Changing a nanobody against a HicB family protein

The starting design is a 122-residue nanobody set against a predicted nuclease of the RNase H fold, from the HicB family of Paraburkholderia. Its three binding loops, the CDRs, lie across a helix, neighboring strands and loops of the target.

Target sequence: MNILTIDNHRAVVTYDPDTDMLRGEFLGLNGGADFYASDIPTLKAEGSRSLAAFLEVCKENGIDPFRHFSGRFNARINPELHARAVETAAAEGISLNQLIERAIEHEVMT

Starting nanobody: EVQLQASGGGLVQAGGSLRLSCAASGSSILVNYMAWYRQSPGKERELVAKSSRRVTYYADSVKGRFTISNDAAKNTVDLQMNSLKPEDTAVYYCNAYLNVLVGKPFEQEDVWGQGTQVTVSS

The predicted pose of the binder on its target:
Amino acid sequence: MNILTIDNHRAVVTYDPDTDMLRGEFLGLNGGADFYASDIPTLKAEGSRSLAAFLEVCKENGIDPFRHFSGRFNARINPELHARAVETAAAEGISLNQLIERAIEHEVMT
Amino acid sequence: EVQLQASGGGLVQAGGSLRLSCAASGSSILVNYMAWYRQSPGKERELVAKSSRRVTYYADSVKGRFTISNDAAKNTVDLQMNSLKPEDTAVYYCNAYLNVLVGKPFEQEDVWGQGTQVTVSS
């Protein structure tokens, strides 16, 4: 996964086989501001334009352009795994929430 | 609710021209790209042209003959088809990838029109 920073915003860059171009997608937006180009300098310019258009439309509609996460969510997992997670947390002297946070961090940071 | 309305198809003789037009209807949308695909009987749907802001793409089979243009303010995309060949006979589909700005968070949608028949006679 390749990351570019455009106007202080992170974007994922992937190859698009249908057009033989680079495709960029901004992370953390309340929506999408995708962009395409055949080279990196053009891709950055298109990304800046796409982001600006997205931000302007959000402002015009009174909408927060960025996703916000409270850190609270509900999960439904296998009951046996749930029991093992509770046991593991207890054995390590941490809360179930702390165990879950570490497990998620391990999966998303590596 | 977002709908794509496409027009401009029909019957034309080889060497002729047609102009297809597609408009994305719906309130509070922001288009990321619009595209034209086509499908001939017994074949898979293929990308003909795509427009995203200032960048355009054309399939090799149509380069120099077809021109895609968009109007972001009106959320429209046109396909000017010149020097048409019998091989261009197909159902042409308008496609858009866009944000729907109602709701929290925005939904992104991949939207397709119903298609318009283009028939090129020899």

Residues are numbered sequentially along each chain, without an antibody numbering scheme. All structures and effects here come from computer prediction and may not reflect real binding.

CDR1 reaches the target's helix at Phe54 and Val57, and its strand region at Asp34 and Tyr36. CDR2 covers the target's Thr19, Met21 and Tyr36, along with the helix from Glu46 to Ser50. CDR3 follows the target's Asn30 to Gly32 loop and extends to Ile63. Each variant is compared with the template, the best design up to that point.

When introduced into this binder, Arg53→Ser + Val55→Arg is predicted to impair binding severely. In CDR2, Arg53 lies against the target's Arg49 and hydrogen bonds to Ser50, while Val55 nestles among the target's Met21, Tyr36 and Glu46. The variant has no reliable placement. A long, charged arginine may crowd valine's niche, but either mutation could be responsible.

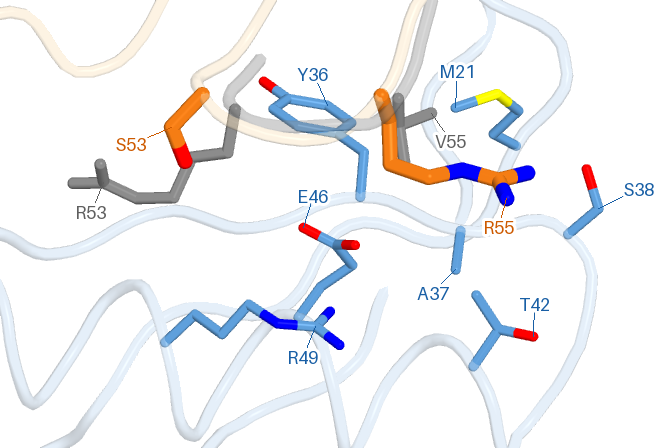
Val55→Arg + Arg53→Ser near the target's Met21, Tyr36, Glu46 and Arg49, with old side chains gray, new ones orange and target residues blue. Only one of the repeated predictions is pictured each time, with dashes for its possible hydrogen bonds; the description keeps to bonds found in a majority of the models.

In the presence of Asn32→Thr, predicted binding appears greatly diminished. Asn32, in CDR1, hydrogen bonds to the backbone of the target's Asp34. Threonine may be too short to keep that bond while offering little packing in return, though its position cannot be modelled with confidence.

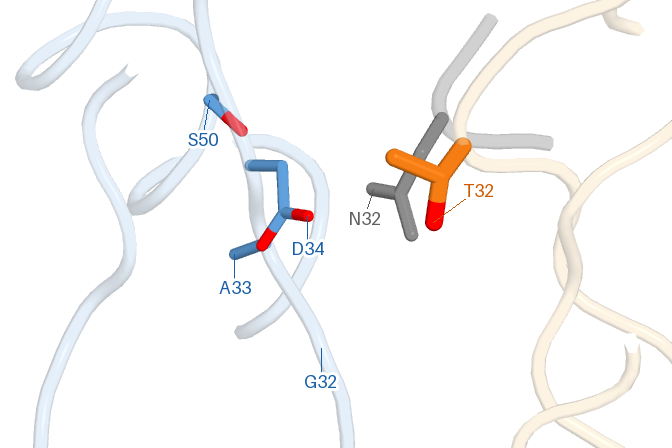
Asn32→Thr beside the target's Gly32, Ala33 and Asp34.

Arg54→Trp, when placed in the template, shifts predicted binding very unfavorably. This CDR2 arginine rests against the target's Arg49, so removing it should relieve a repulsion between like charges. Yet no convincing complex emerges. Perhaps a rigid, bulky indole cannot lie along the helix as the flexible arginine does.

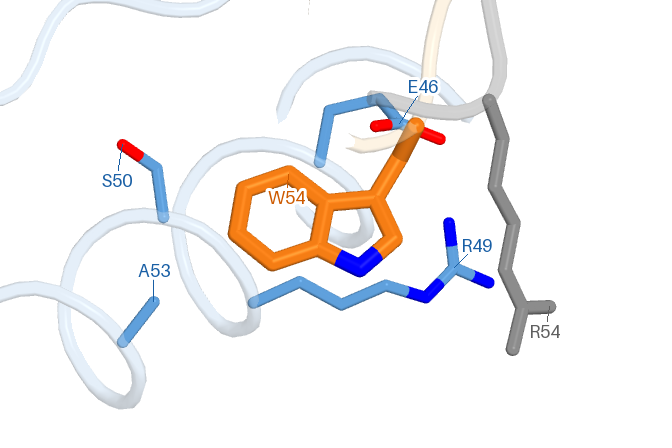
Arg54→Trp near the target's Glu46, Arg49 and Ala53.

Incorporating Asn99→Asp is expected to reduce affinity. Asn99, in CDR3, touches the target's Gly32 and hydrogen bonds to its backbone. Aspartate has nearly the same shape but is charged and cannot donate a hydrogen bond from its side chain. The new arrangement is uncertain, but that difference is a plausible cause.

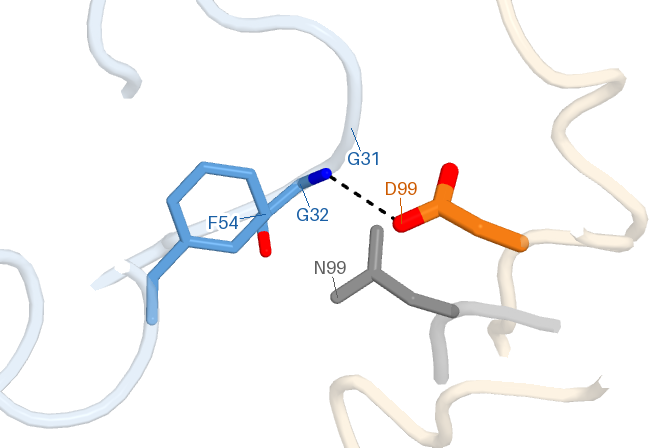
Asn99→Asp near the target's Gly31, Gly32 and Phe54.

When introduced together, Tyr97→Trp + Asn99→His are predicted to impair binding heavily. Tyr97, in CDR3, only grazes the target's Arg23 and Asp34, while Asn99 holds the target's Gly32. Both replacements add bulk, which could push CDR3 away from this loop, but the complex is too uncertain to tell.

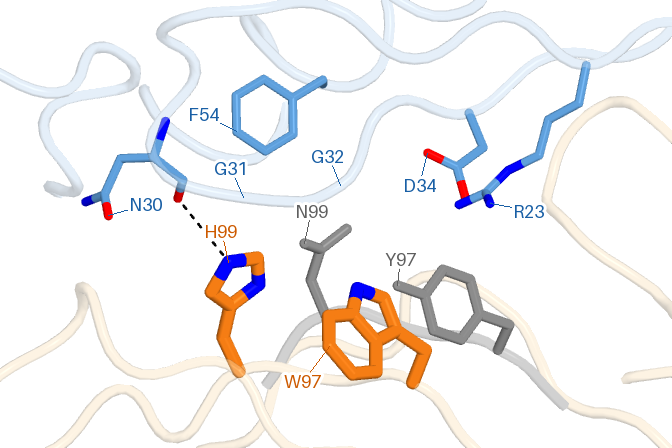
Tyr97→Trp + Asn99→His near the target's Arg23, Gly32 and Asp34.

With Asn32→Gln + Phe106→His, modelled binding appears diminished. Phe106, in CDR3, sits between the target's Asn30 and Gly31 and a hydrophobic patch of Phe54, Cys58 and Ile63. Polar histidine probably suits that patch less well, and the longer glutamine may misplace the bond to the target's Asp34. No dependable structure separates these possibilities.

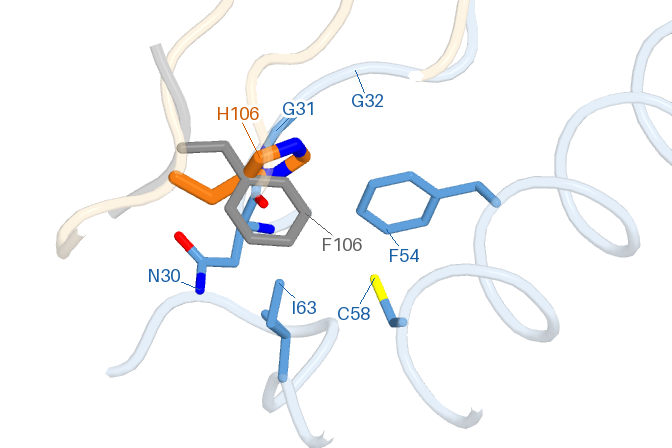
Phe106→His among the target's Asn30, Phe54, Cys58 and Ile63.

Placing Arg53→Thr + Asn99→Asp in the template shifts predicted binding sharply for the worse. The pair replaces the residues that hydrogen bond to the target's Ser50 and Gly32, and the docking becomes unclear. The drop exceeds that of Asn99→Asp alone, suggesting that Thr53 adds a cost in this setting.

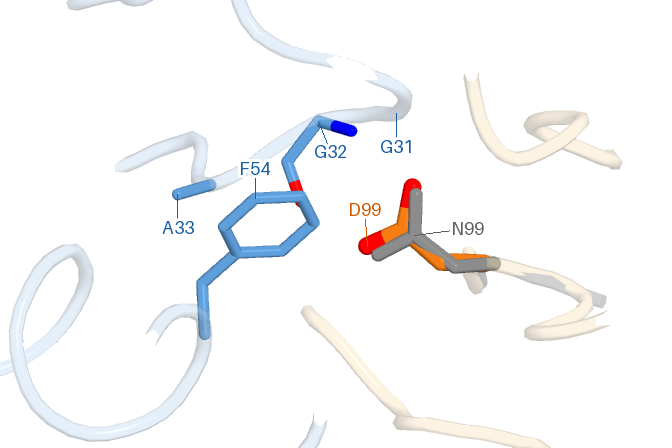
Asn99→Asp near the target's Gly31, Gly32 and Phe54, with the variant laid onto the earlier design's pose.

Incorporating Tyr97→Trp + Asn99→Asp is expected to reduce affinity greatly. Again the result is worse than with aspartate alone, and no clear binding mode appears. Tyr97 makes only glancing contact with the target's Arg23 and Asp34, but that need not mean there is room for tryptophan.

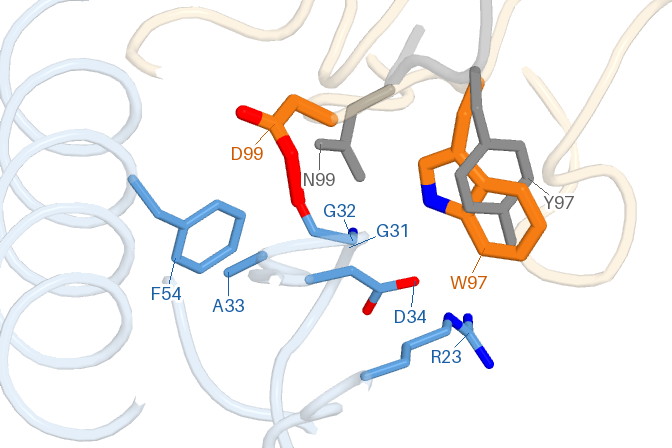
Tyr97→Trp + Asn99→Asp near the target's Arg23, Gly32 and Asp34.

When introduced into this binder, Leu30→His + Arg54→Trp is predicted to impair binding. Leu30, in CDR1, rests on the target's Phe54 and Val57, a natural setting for a nonpolar side chain. The loss is milder than with Arg54→Trp alone, which the contacts do not explain. Neither variant docks convincingly, so this says little about histidine.

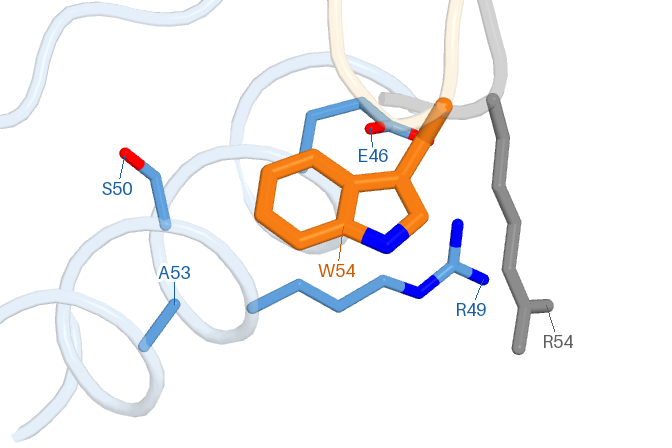
Arg54→Trp beside the target's Glu46, Arg49 and Ala53.

In the presence of Val55→His, predicted binding appears diminished. Valine fits between the target's Met21, Tyr36 and Glu46, whereas the histidine variant finds no settled position. Together with the earlier arginine variant, this suggests a niche with little room for large side chains.

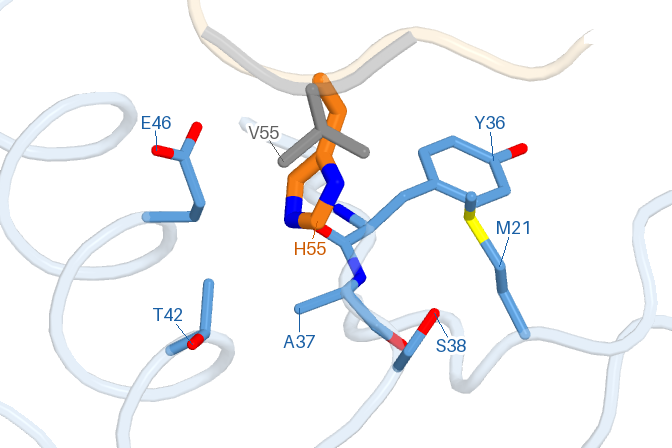
Val55→His near the target's Met21, Tyr36 and Glu46, with the variant laid onto the earlier design's pose.

Lys50→His + Phe106→Leu, when placed in the template, shifts predicted binding very unfavorably. Lys50, in CDR2, leans on the target's Thr19, and histidine lacks its reach and dependable positive charge. Leucine keeps position 106 hydrophobic but makes it smaller. With the placement unresolved, this variant alone cannot assign the loss to either mutation.

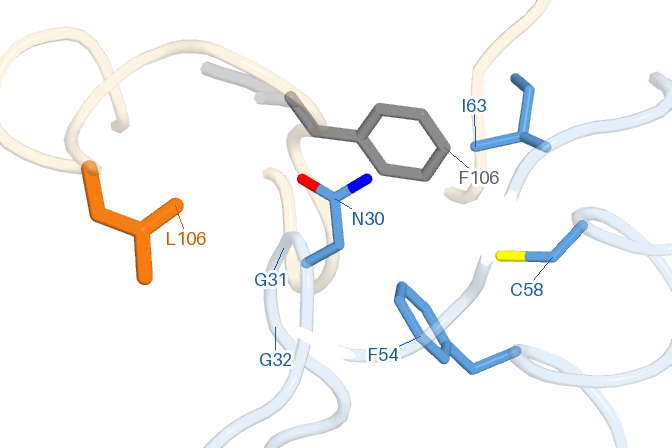
Phe106→Leu near the target's Asn30, Phe54 and Ile63, with the variant laid onto the earlier design's pose.

Incorporating Phe106→Leu alone is expected to boost affinity. Leucine keeps the contact with the target's Ile63 and gives up phenylalanine's wider packing, while its backbone hydrogen bonds to that of the target's Asn30. The binder's Ile29 and Leu30 gain contacts with the target's Val57 and Ala53, respectively, and its Lys104 bonds to the target's Gly62 backbone, though its Leu101 leaves Val57. The smaller side chain may let the loops settle differently. This becomes the template, and it points to Lys50→His as the cause of the previous loss.

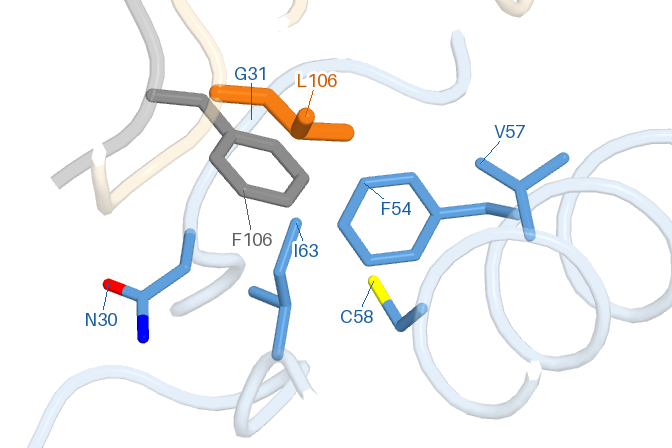
Phe106→Leu among the target's Asn30, Phe54, Val57 and Ile63.

When introduced into this new template, Ser52→Val + Tyr57→Asn is predicted to impair binding severely. In CDR2, Ser52 touches the target's Tyr36, and Tyr57 covers the target's Thr19 and Met21 while hydrogen bonding to the Asp18 backbone. The variant cannot be placed reliably. Losing the broad aromatic ring, crowding Tyr36 with valine, or both could account for it.

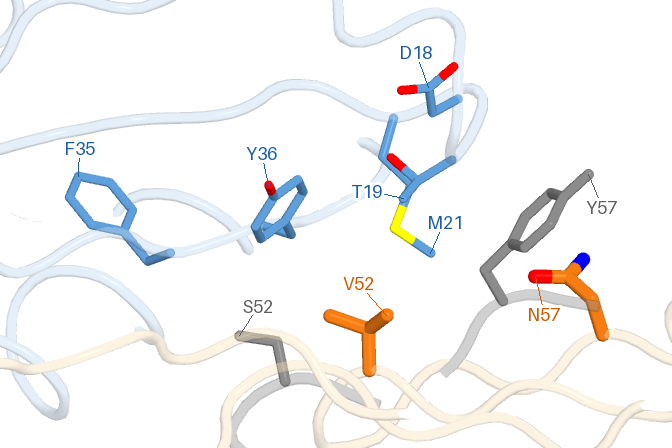
Ser52→Val + Tyr57→Asn near the target's Asp18, Thr19, Met21 and Tyr36.

In the presence of Val55→Thr + Pro105→Tyr, modelled binding appears enhanced. Threonine, about valine's size, gives up the target's Glu46 but still contacts Met21 and Tyr36, and adds a hydrogen bond to the Tyr36 backbone. In CDR3, Tyr105 only brushes the target's Asn30, where proline sat more closely. The binder's Leu106 now reaches the target's Phe54, although the bonds to Asn30 and Gly62 disappear, as does the packing of the binder's Asn99 against the target's Gly32. The new hydrogen bond is an appealing explanation, but neither mutation is tested alone. Both are carried forward.

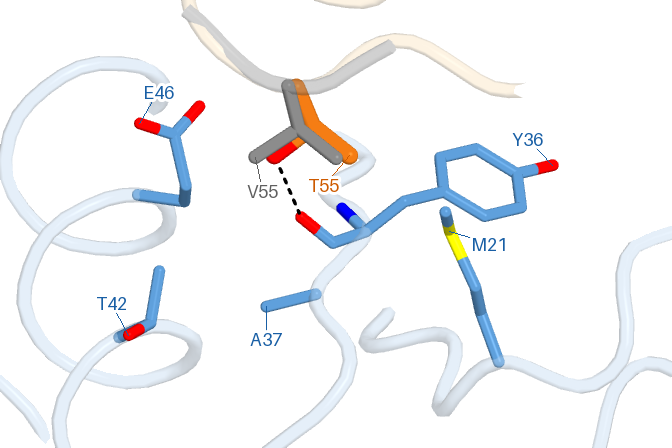
Val55→Thr beside the target's Met21, Tyr36 and Glu46.

Asn32→Ile + Arg53→Gly, when placed in the template, favorably shifts predicted binding. Isoleucine trades the hydrogen bond to the target's Asp34 for packing against both Gly32 and Asp34, and the binder's Asn99 again rests on the target's Gly32. Glycine gives up arginine's contacts with the target's Arg49 and Ser50 and hardly reaches Glu46. Isoleucine may supply nonpolar surface that threonine lacked, while glycine may free the backbone and removes a positive charge near Arg49. Their shares are unknown, and both join the template.

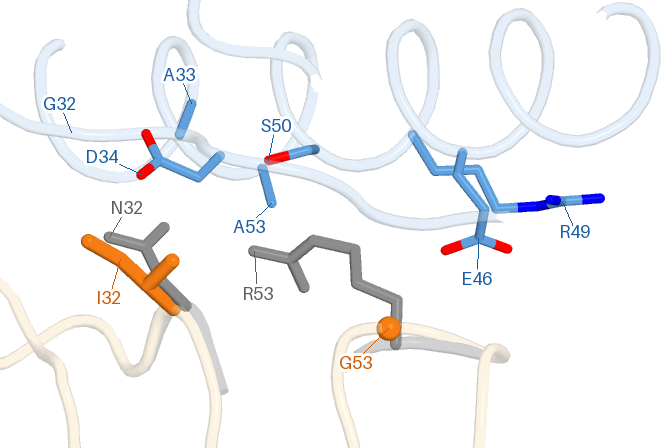
Asn32→Ile + Arg53→Gly near the target's Gly32, Asp34, Glu46 and Arg49.

Incorporating Ser52→Ala is expected to leave affinity about the same. Alanine touches the target's Tyr36 just as serine does, suggesting that this CDR2 hydroxyl contributes little. The template keeps serine.

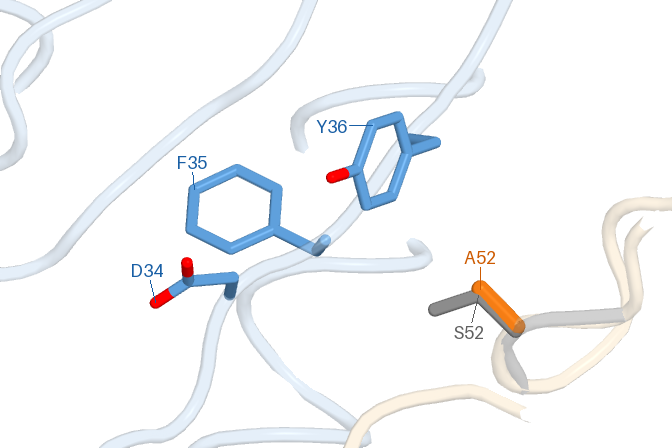
Ser52→Ala beside the target's Tyr36.

When introduced into this binder, Tyr33→Phe has essentially no predicted effect on binding. Either ring at this CDR1 position lies against the target's Tyr36, so the contact probably depends on the ring more than its hydroxyl. The template keeps tyrosine.

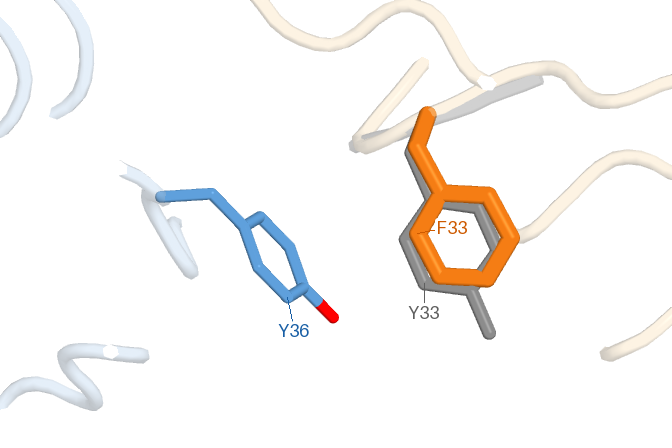
Tyr33→Phe against the target's Tyr36.

The best design overall carries Asn32→Ile + Arg53→Gly + Val55→Thr + Pro105→Tyr + Phe106→Leu. It is predicted to bind far better than the starting design, with a confidently modelled interface.

Final nanobody: EVQLQASGGGLVQAGGSLRLSCAASGSSILVIYMAWYRQSPGKERELVAKSSGRTTYYADSVKGRFTISNDAAKNTVDLQMNSLKPEDTAVYYCNAYLNVLVGKYLEQEDVWGQGTQVTVSS

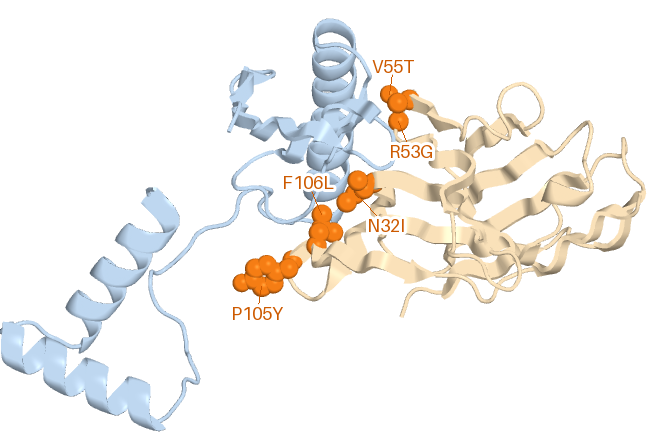
The whole final complex, with the target pale blue, the binder pale orange and side chains that differ from the start as orange spheres.

The predictions favor a binder that covers the target's hydrophobic patch of Phe54, Val57 and Ile63 with aliphatic side chains, here Leu30, Leu101 and Leu106. Around the target's Tyr36, they favor an aromatic ring at binder position 33, a small residue at 52 and a compact one at 55, where threonine can also bond to the backbone. The binder's Tyr57 covers the target's Thr19 and Met21, and its framework Leu47 meets Asp18.

At the target's Gly31 to Asp34 stretch, the favored arrangement is a neutral, hydrogen-bonding Asn99 on the binder, accompanied by Gln108 and by Ile32, which arrives together with Gly53. The binder's Arg54 stays despite the nearby positive charge, lying against the target's Arg49 and making a backbone hydrogen bond with Glu46.

The clearest things to avoid in the binder, as modelled, are threonine at 32, histidine at 50, tryptophan at 54, large side chains at 55 and aspartate at 99. Tryptophan at 97 and the pairing of Val52 with Asn57 also fare poorly, though these are seen only in double mutants.